User: What is the target, and where does the antibody meet it? These are the sequences.

Target: MAEPRLTYEELAEIVARCTGVTVEPAALEPPTVRFEELDVDSLGVLSIVAELERRHRLVLGPDAEDTTTPRELLNLVNDLAANGE

Starting antibody Fv: VH: EVQLQESGPSLVKPSQTLSLTCSVTGDSITRLYWSWIRKFPGNKLEYMGYISARGDTYYHPSLKSRISITRDTSKNQYYLQLNSVTTEDTATYYCASRPGNVWGAGTTVTVSS VL: DIVLTQSPATLSVTPGDSVSLSCRASQSISENLHWYQQKSHESPRLLIKYAVSSLSGIPSRFSGSGSGTDFTLSINSVETEDFGMYFCQQVETNSRTFGGGTKLEIK

Predicted complex (target, then binder):
């Protein structure tokens, strides 16, 4: 079954679920907006990555954990997801 | 800190198999995707393929029948085999993480009789 | 098969100049483009991923822009350590093709 690619809407939901930070999906799109500016620390990023791995059945590893912006993370997830199709 | 180091012969004869090892330190190879890339004389780069965190492989179509990428998780190493080499396979070979953010130092392999 | 054309092939500049390096794809690759720097006798270094995302530790004078087929790496106020080769790489397909490179050299 083809799984949908990660959207900013889904990423915003995961951010809220994993960290308690509520953000609009559009607030995640700018390439310059960093997780730290959204009050998401490195532990929050780890939680988001773990949830993405579970939902999308991926192994994202340290590369995802070291991302600094939500846009970077979204693009990495979609890059790796396309690999398995 | 993840580090990669290539090892293997620097000279291989035509028609032989080129075999290279990438030794990975600082993390388990089961947590990342691992690539082989080569740079030809003249500064041309070619993406050869990868092995995924789960052990699945992708090979560039131009190499498909000659290339094999494998791993040994107990040694934290992954390997390149390139069969039936010709002088056109002379290049510097790099191992790298698939996103491209960590690279080995590279090893130059010359194919010559 | 996706072809990346980098221009110019060589760019000669004085430290302090601001420059732009071009990478053009033969078909749309959305934002799926990476930029690398490679200095003499070193391994490639990833500068920009997914067209616009700088890696941690990359100087702010480097920035990426573009989408679709036309991509630019900008270097504001080139420093002496910036001289070397620059490569773009498409990551839209698993072939992950590289461009031919631009050499940035001192005038």
């Amino acid at each position: 079954m083809a799984e949908p690619r990660l959207t900013y809407e889904e990423l915003a939901e995961i951010v809220a679920r994993c960290t308690g930070v509520t953000v609009e999906p559009a607030a995640l799109e700018p390439p310059t907006v960093r997780f730290e500016e959204l009050d998401v620390d490195s532990l929050g990023v780890l939680s988001i990555v773990a949830e993405l791995e579970r939902r999308h059945r991926l192994v994202l590893g340290p590369d995802a954990e070291d991302t600094t912006t939500p846009r970077e993370l979204l693009n990495l997830v979609n890059d790796l997801a396309a690999n398995g199709e | 800190e993840v580090q990669l180091q290539e090892s293997g012969p620097s000279l291989v004869k035509p028609s032989q198999t080129l075999s290279l090892t990438c030794s990975v330190t600082g993390d388990s190879i089961t947590r990342l995707y691992w690539s082989w890339i080569r740079k030809f004389p003249g500064n041309k780069l070619e993406y050869m393929g990868y092995i995924s965190a789960r052990g699945d492989t992708y090979y560039h179509p131009s190499l498909k029948s000659r290339i094999s990428i494998t791993r040994d998780t107990s040694k934290n190493q992954y390997y390149l085999q390139l069969n039936s080499v010709t002088t056109e396979d002379t290049a510097t070979y790099y191992c790298a993480s698939r996103p491209g953010n960590v690279w080995g130092a590279g090893t130059t392999v010359t194919v010559s009789s | 098969d996706i072809v990346l054309t980098q221009s110019p092939a060589t760019l000669s500049v004085t430290p302090g100049d601001s420059v732009s390096l071009s990478c053009r794809a033969s078909q749309s690759i959305s934002e799926n483009l990476h930029w690398y720097q490679q200095k003499s006798h070193e391994s490639p270094r990833l500068l920009i991923k997914y067209a616009v995302s700088s890696l941690s530790g990359i100087p702010s004078r480097f920035s990426g822009s573009g989408s679709g087929t036309d991509f630019t790496l900008s270097i504001n106020s080139v420093e002496t350590e910036d001289f070397g080769m620059y490569f773009c790489q498409q990551v839209e397909t698993n072939s992950r093709t590289f461009g031919g490179g631009t050499k940035l050299e001192i005038k």

Advisor: The target is an acyl carrier protein from Streptosporangiales. The site covers helical residues from P62 to D66 and from R71 to G84, along with loop residues including P31 and R57 to G61. It mixes acidic side chains with hydrophobic ones such as V59, L76 and L80.

All structures and outcomes here are model predictions, not experimental measurements. Antibody residues carry a VH or VL label, unlabelled residues are the target's, and numbering is sequential along each chain.

User: What does VL Y50D do?

Advisor: Computed binding goes down. In the starting design, this CDR-L2 tyrosine lies against N75, L76 and D79 and hydrogen-bonds to D79. The variant cannot be placed reliably, but aspartate probably covers too little surface and is repelled by D79.

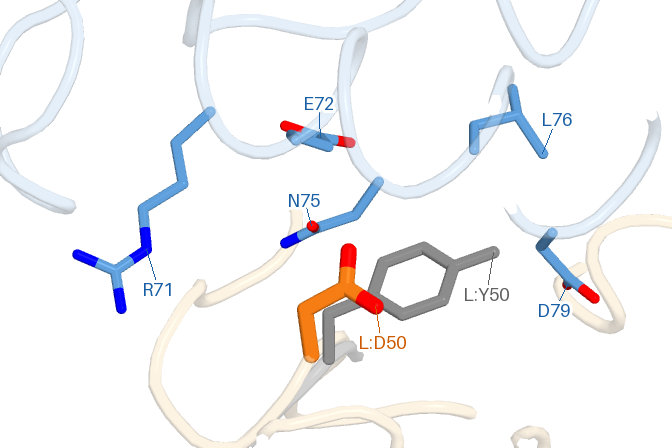
VL Y50D overlaid on the parent pose near N75, L76 and D79, with the old side chain gray, the new one orange and target residues blue. Only one of the repeated predictions is pictured each time, with dashes for its possible hydrogen bonds; a bond that most other predictions lack is treated as absent in the text.

User: And VL Y50Q?

Advisor: It ranks worse, again with an uncertain binding geometry. Glutamine is neutral and can form hydrogen bonds, so the loss suggests that the tyrosine's ring or reach matters.

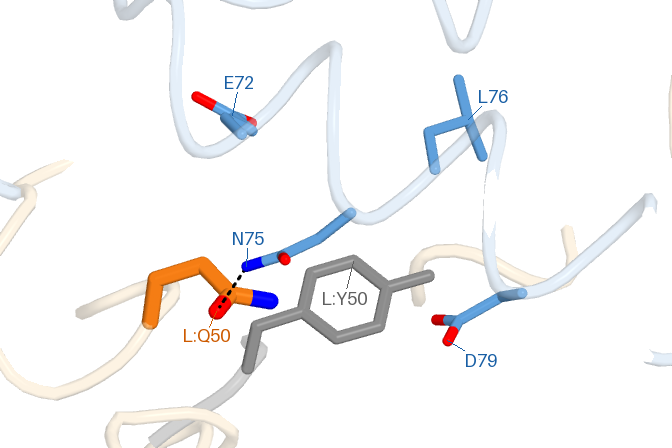
VL Y50Q beside E72, N75, L76 and D79.

User: What about VL K49F?

Advisor: The modelled interaction gets weaker. This framework lysine rests against E72 and forms a salt bridge with it. No dependable arrangement emerges for phenylalanine, which presumably leaves that carboxylate without its charged partner.

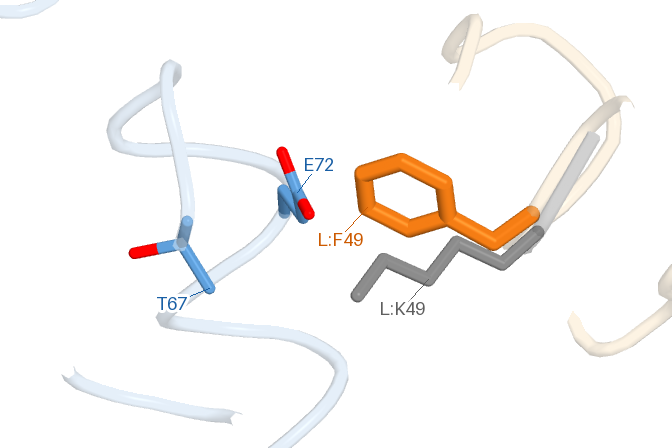
VL K49F overlaid on the parent pose near T67 and E72.

User: How does VH R98S fare?

Advisor: It is less likely to bind, by the model. The CDR-H3 arginine forms a salt bridge with D79, while the serine variant has no well-defined placement. Serine gives up both charge and bulk, and this result cannot say which matters.

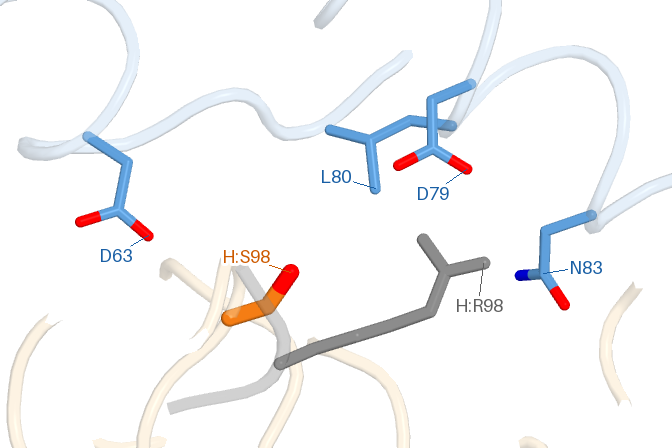
VH R98S overlaid on the parent pose near D79, L80 and N83.

User: What happens with VH R98Y/VL Y50R?

Advisor: The pair ranks worse. Both original residues contact D79, and although the new arginine could in principle pair with it, the model finds no convincing complex. The loss cannot be assigned to either substitution.

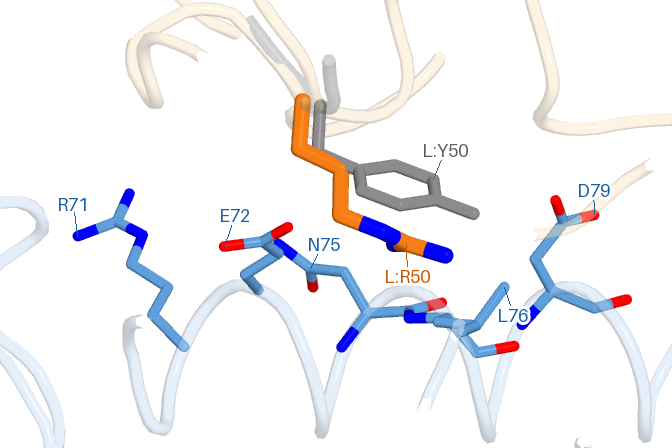
VL Y50R overlaid on the parent pose near N75, L76 and D79.

User: What does VH P99V do?

Advisor: Computed binding goes up sharply, and this variant becomes the parent sequence. Proline and valine both sit against D63, so the contacts do not explain the gain. Removing proline's backbone constraint may let CDR-H3 settle more comfortably.

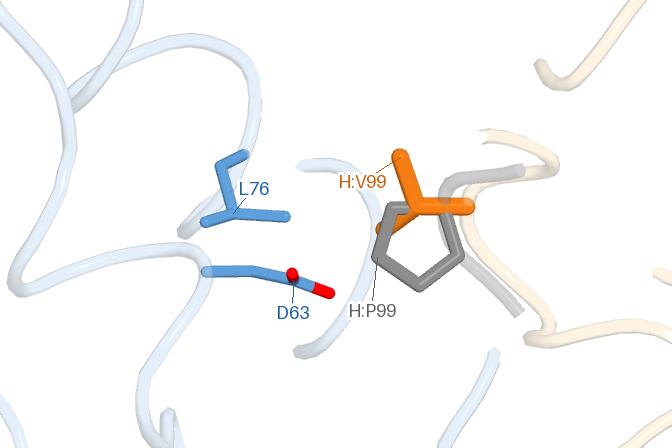
VH P99V beside D63 and L76.

User: How about VH L32E/Y33G?

Advisor: It ranks far worse than the new parent sequence. In CDR-H1, the leucine contacts P62 and the tyrosine contacts L80. The variant's position is unresolved, but bringing an acid near D63 and removing the ring could each hurt.

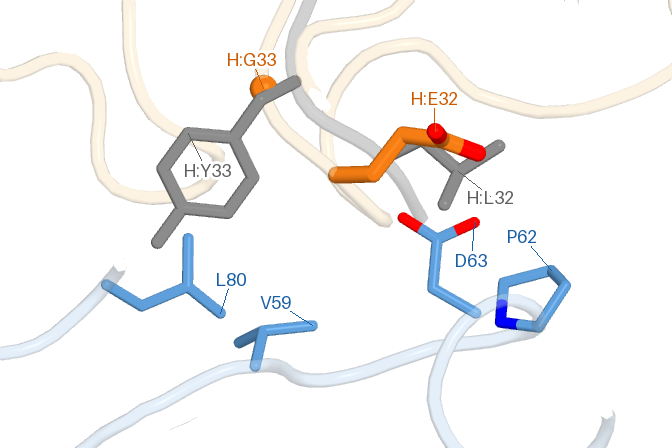
VH L32E/Y33G beside V59, P62, D63 and L80.

User: And VL Y50H?

Advisor: The modelled interaction weakens. Histidine keeps the contact with N75 but loses those with L76 and D79, including the hydrogen bond. Its smaller ring seems unable to span the helix face as tyrosine does.

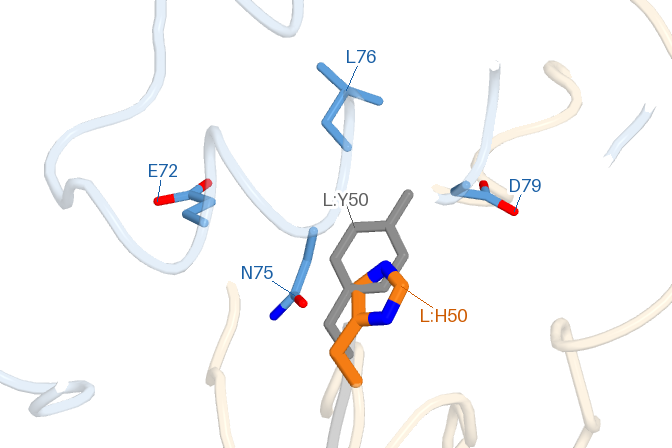
VL Y50H beside N75, L76 and D79.

User: What comes of VH Y33K?

Advisor: By the model, it is much less likely to bind. The tyrosine lies against L80, whereas the lysine variant yields no trustworthy geometry. A flexible, charged side chain is probably a poor replacement for a ring on this hydrophobic patch.

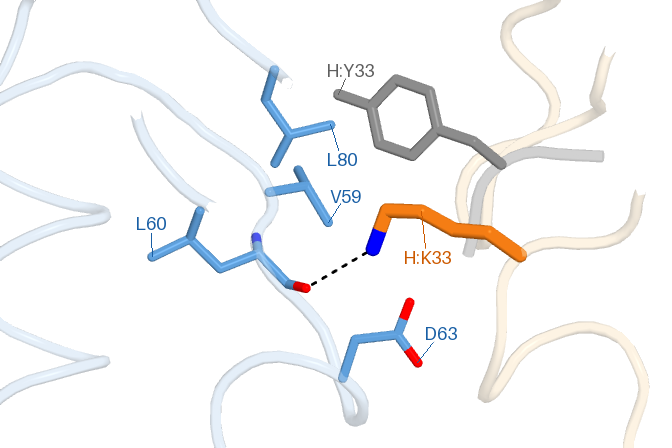
VH Y33K beside V59, L60, D63 and L80.

User: What about VH R98I?

Advisor: Computed binding goes up, and the substitution joins VH P99V in the parent sequence. The salt bridge with D79 disappears, isoleucine just grazes L80, and VH L32 gains a contact with D63. That bridge is therefore dispensable in this background. A branched hydrophobic side chain may fit here better than serine, although serine was assessed before VH P99V.

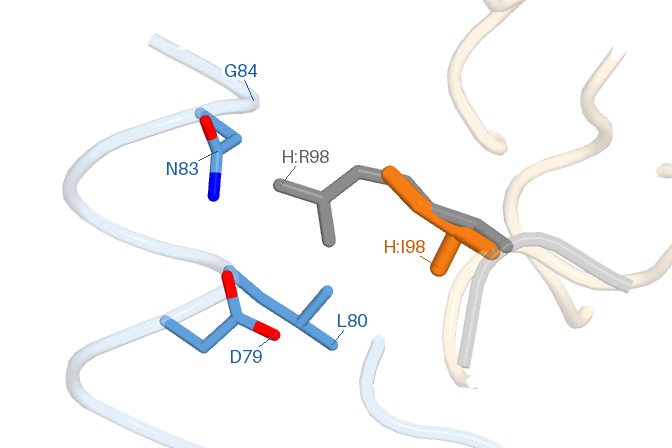
VH R98I beside D79, L80, N83 and G84.

User: How does VL K49F/Y50E compare?

Advisor: Its computed binding drops steeply, and no reliable complex is predicted. It removes the lysine that pairs with E72 and the tyrosine that hydrogen-bonds to D79, while adding an acid near both carboxylates. VL K49F is unfavorable alone, but each substitution's share here is unknown.

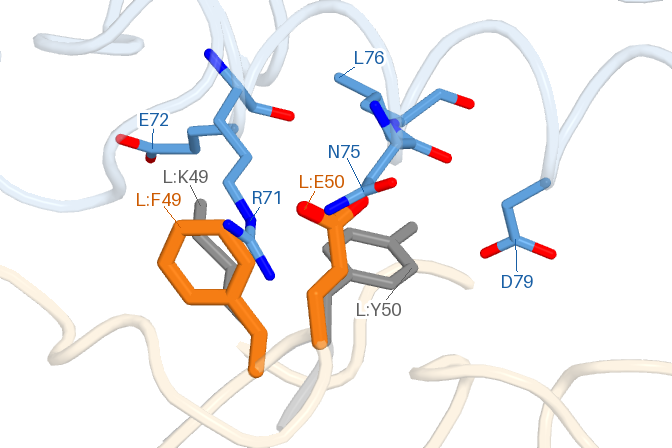
VL K49F/Y50E overlaid on the parent pose near E72, N75, L76 and D79.

User: What happens with VH Y33W/N101K?

Advisor: It ranks better, and both substitutions enter the parent sequence. Tryptophan keeps the tyrosine's contacts with L80 and G84, reaches N83, and hydrogen-bonds to the backbone of V59. In CDR-H3, the asparagine's hydrogen bond to D63 gives way to a lysine salt bridge with D66. VH I98 also settles against L80. The larger ring and the new charge pair are both plausible contributors, and this variant does not separate them.

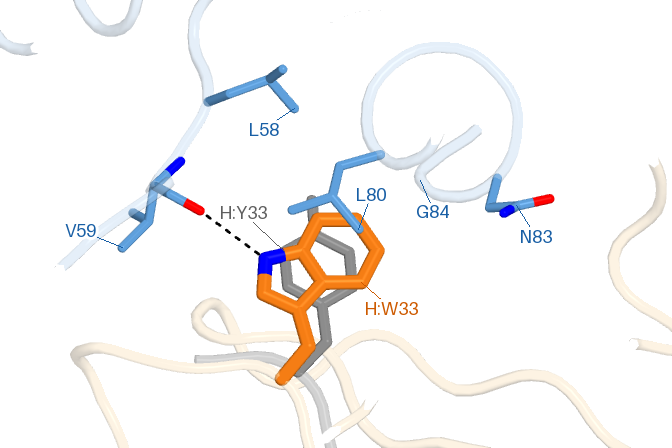
VH Y33W beside V59, L80, N83 and G84.

User: And VL E31P/Y50A?

Advisor: The modelled interaction gets much weaker, leaving the antibody's placement in doubt. The CDR-L1 glutamate forms a salt bridge with R71 that proline cannot make, and alanine lacks the tyrosine's reach across N75, L76 and D79. Either loss could be responsible.

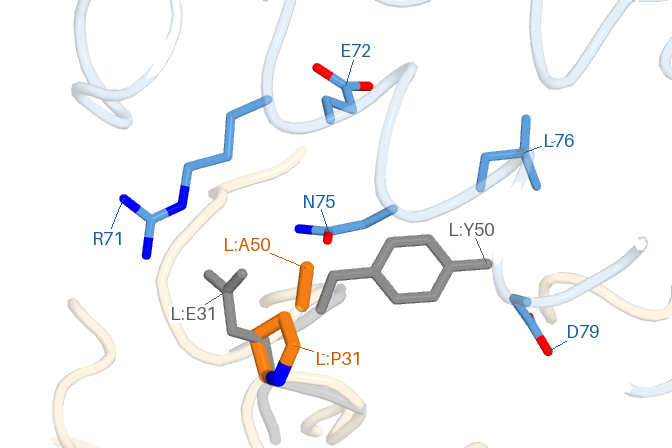
VL E31P/Y50A overlaid on the parent pose near R71, N75, L76 and D79.

User: What does VH W33Y/R54D do?

Advisor: Computed binding falls a long way. Tyrosine retains L80 but loses N83, G84 and the hydrogen bond to V59. In CDR-H2, the arginine's hydrogen bond to the backbone of R57 is gone, and aspartate only brushes V59. VH I98 also loses its contact with L80. Together the substitutions appear to loosen the hold on the target's loop, though neither is isolated.

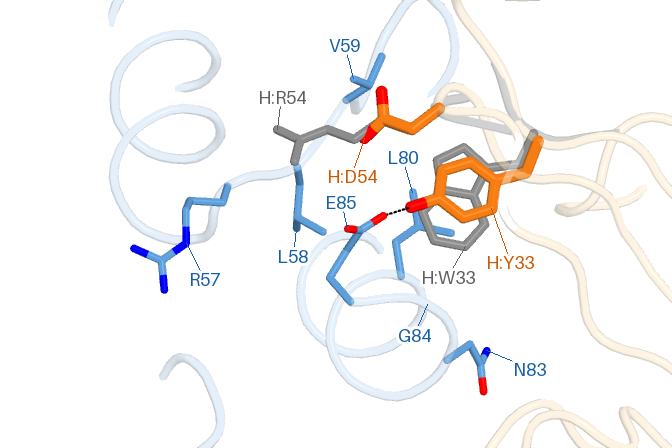
VH W33Y/R54D beside R57, V59, L80, N83 and G84.

User: What about VH K101Q?

Advisor: Computed binding stays about the same, and the parent sequence keeps its lysine. Glutamine gives up the salt bridge with D66 and makes no lasting contact with the target. That bridge seems to add little, which indirectly points to the tryptophan as the main contributor in VH Y33W/N101K.

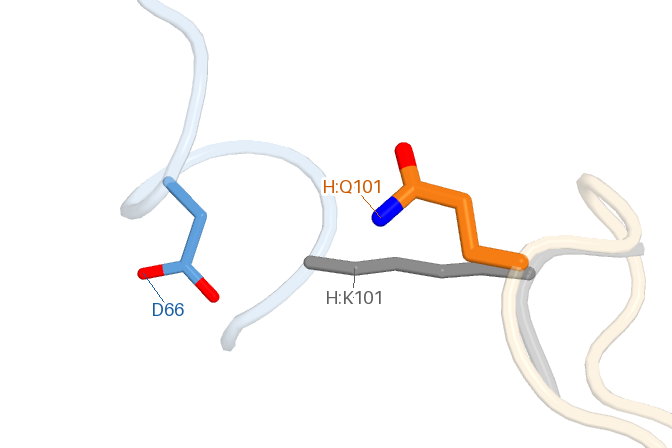
VH K101Q beside D66.

User: Which design ranks best overall?

Advisor: The one carrying VH Y33W/R98I/P99V/N101K, with VL unchanged. It ranks far better than the starting design, and its interface is predicted with confidence.

Final sequences: VH: EVQLQESGPSLVKPSQTLSLTCSVTGDSITRLWWSWIRKFPGNKLEYMGYISARGDTYYHPSLKSRISITRDTSKNQYYLQLNSVTTEDTATYYCASIVGKVWGAGTTVTVSS VL: DIVLTQSPATLSVTPGDSVSLSCRASQSISENLHWYQQKSHESPRLLIKYAVSSLSGIPSRFSGSGSGTDFTLSINSVETEDFGMYFCQQVETNSRTFGGGTKLEIK

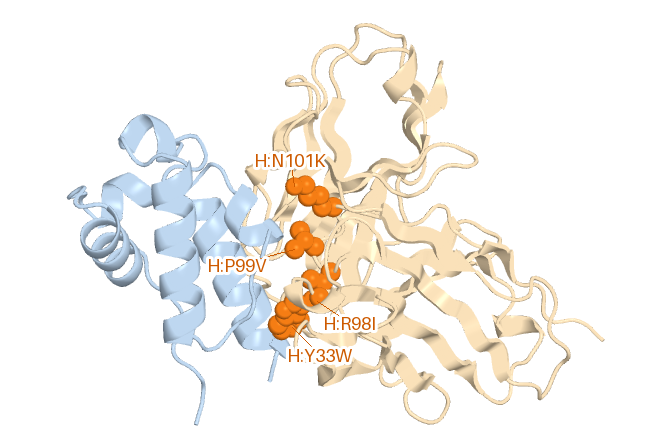
The whole final complex, with the target pale blue, the antibody pale orange and side chains that differ from the start shown as orange spheres.

User: What does this target want from a binder?

Advisor: Along the helix bearing E72 and D79, the predictions favor a positive charge at VL K49 and the ring and hydroxyl of VL Y50, which no tested replacement matches. Around L80, they favor a large aromatic at VH W33, able to hydrogen-bond to the V59 backbone, and a branched hydrophobic side chain at VH I98. Beside D63, VH V99 is strongly preferred to proline, while VH K101 can give way to neutral glutamine.

VH L32, VH R54 and VL E31 look worth keeping, though they are only changed in pairs. VH R31 and VL R96 form modelled salt bridges with E65 and D79, but their importance is untested.

The predictions argue against placing acids near the target's carboxylates, removing the rings at VH W33 or VL Y50, and assuming that every salt bridge is needed.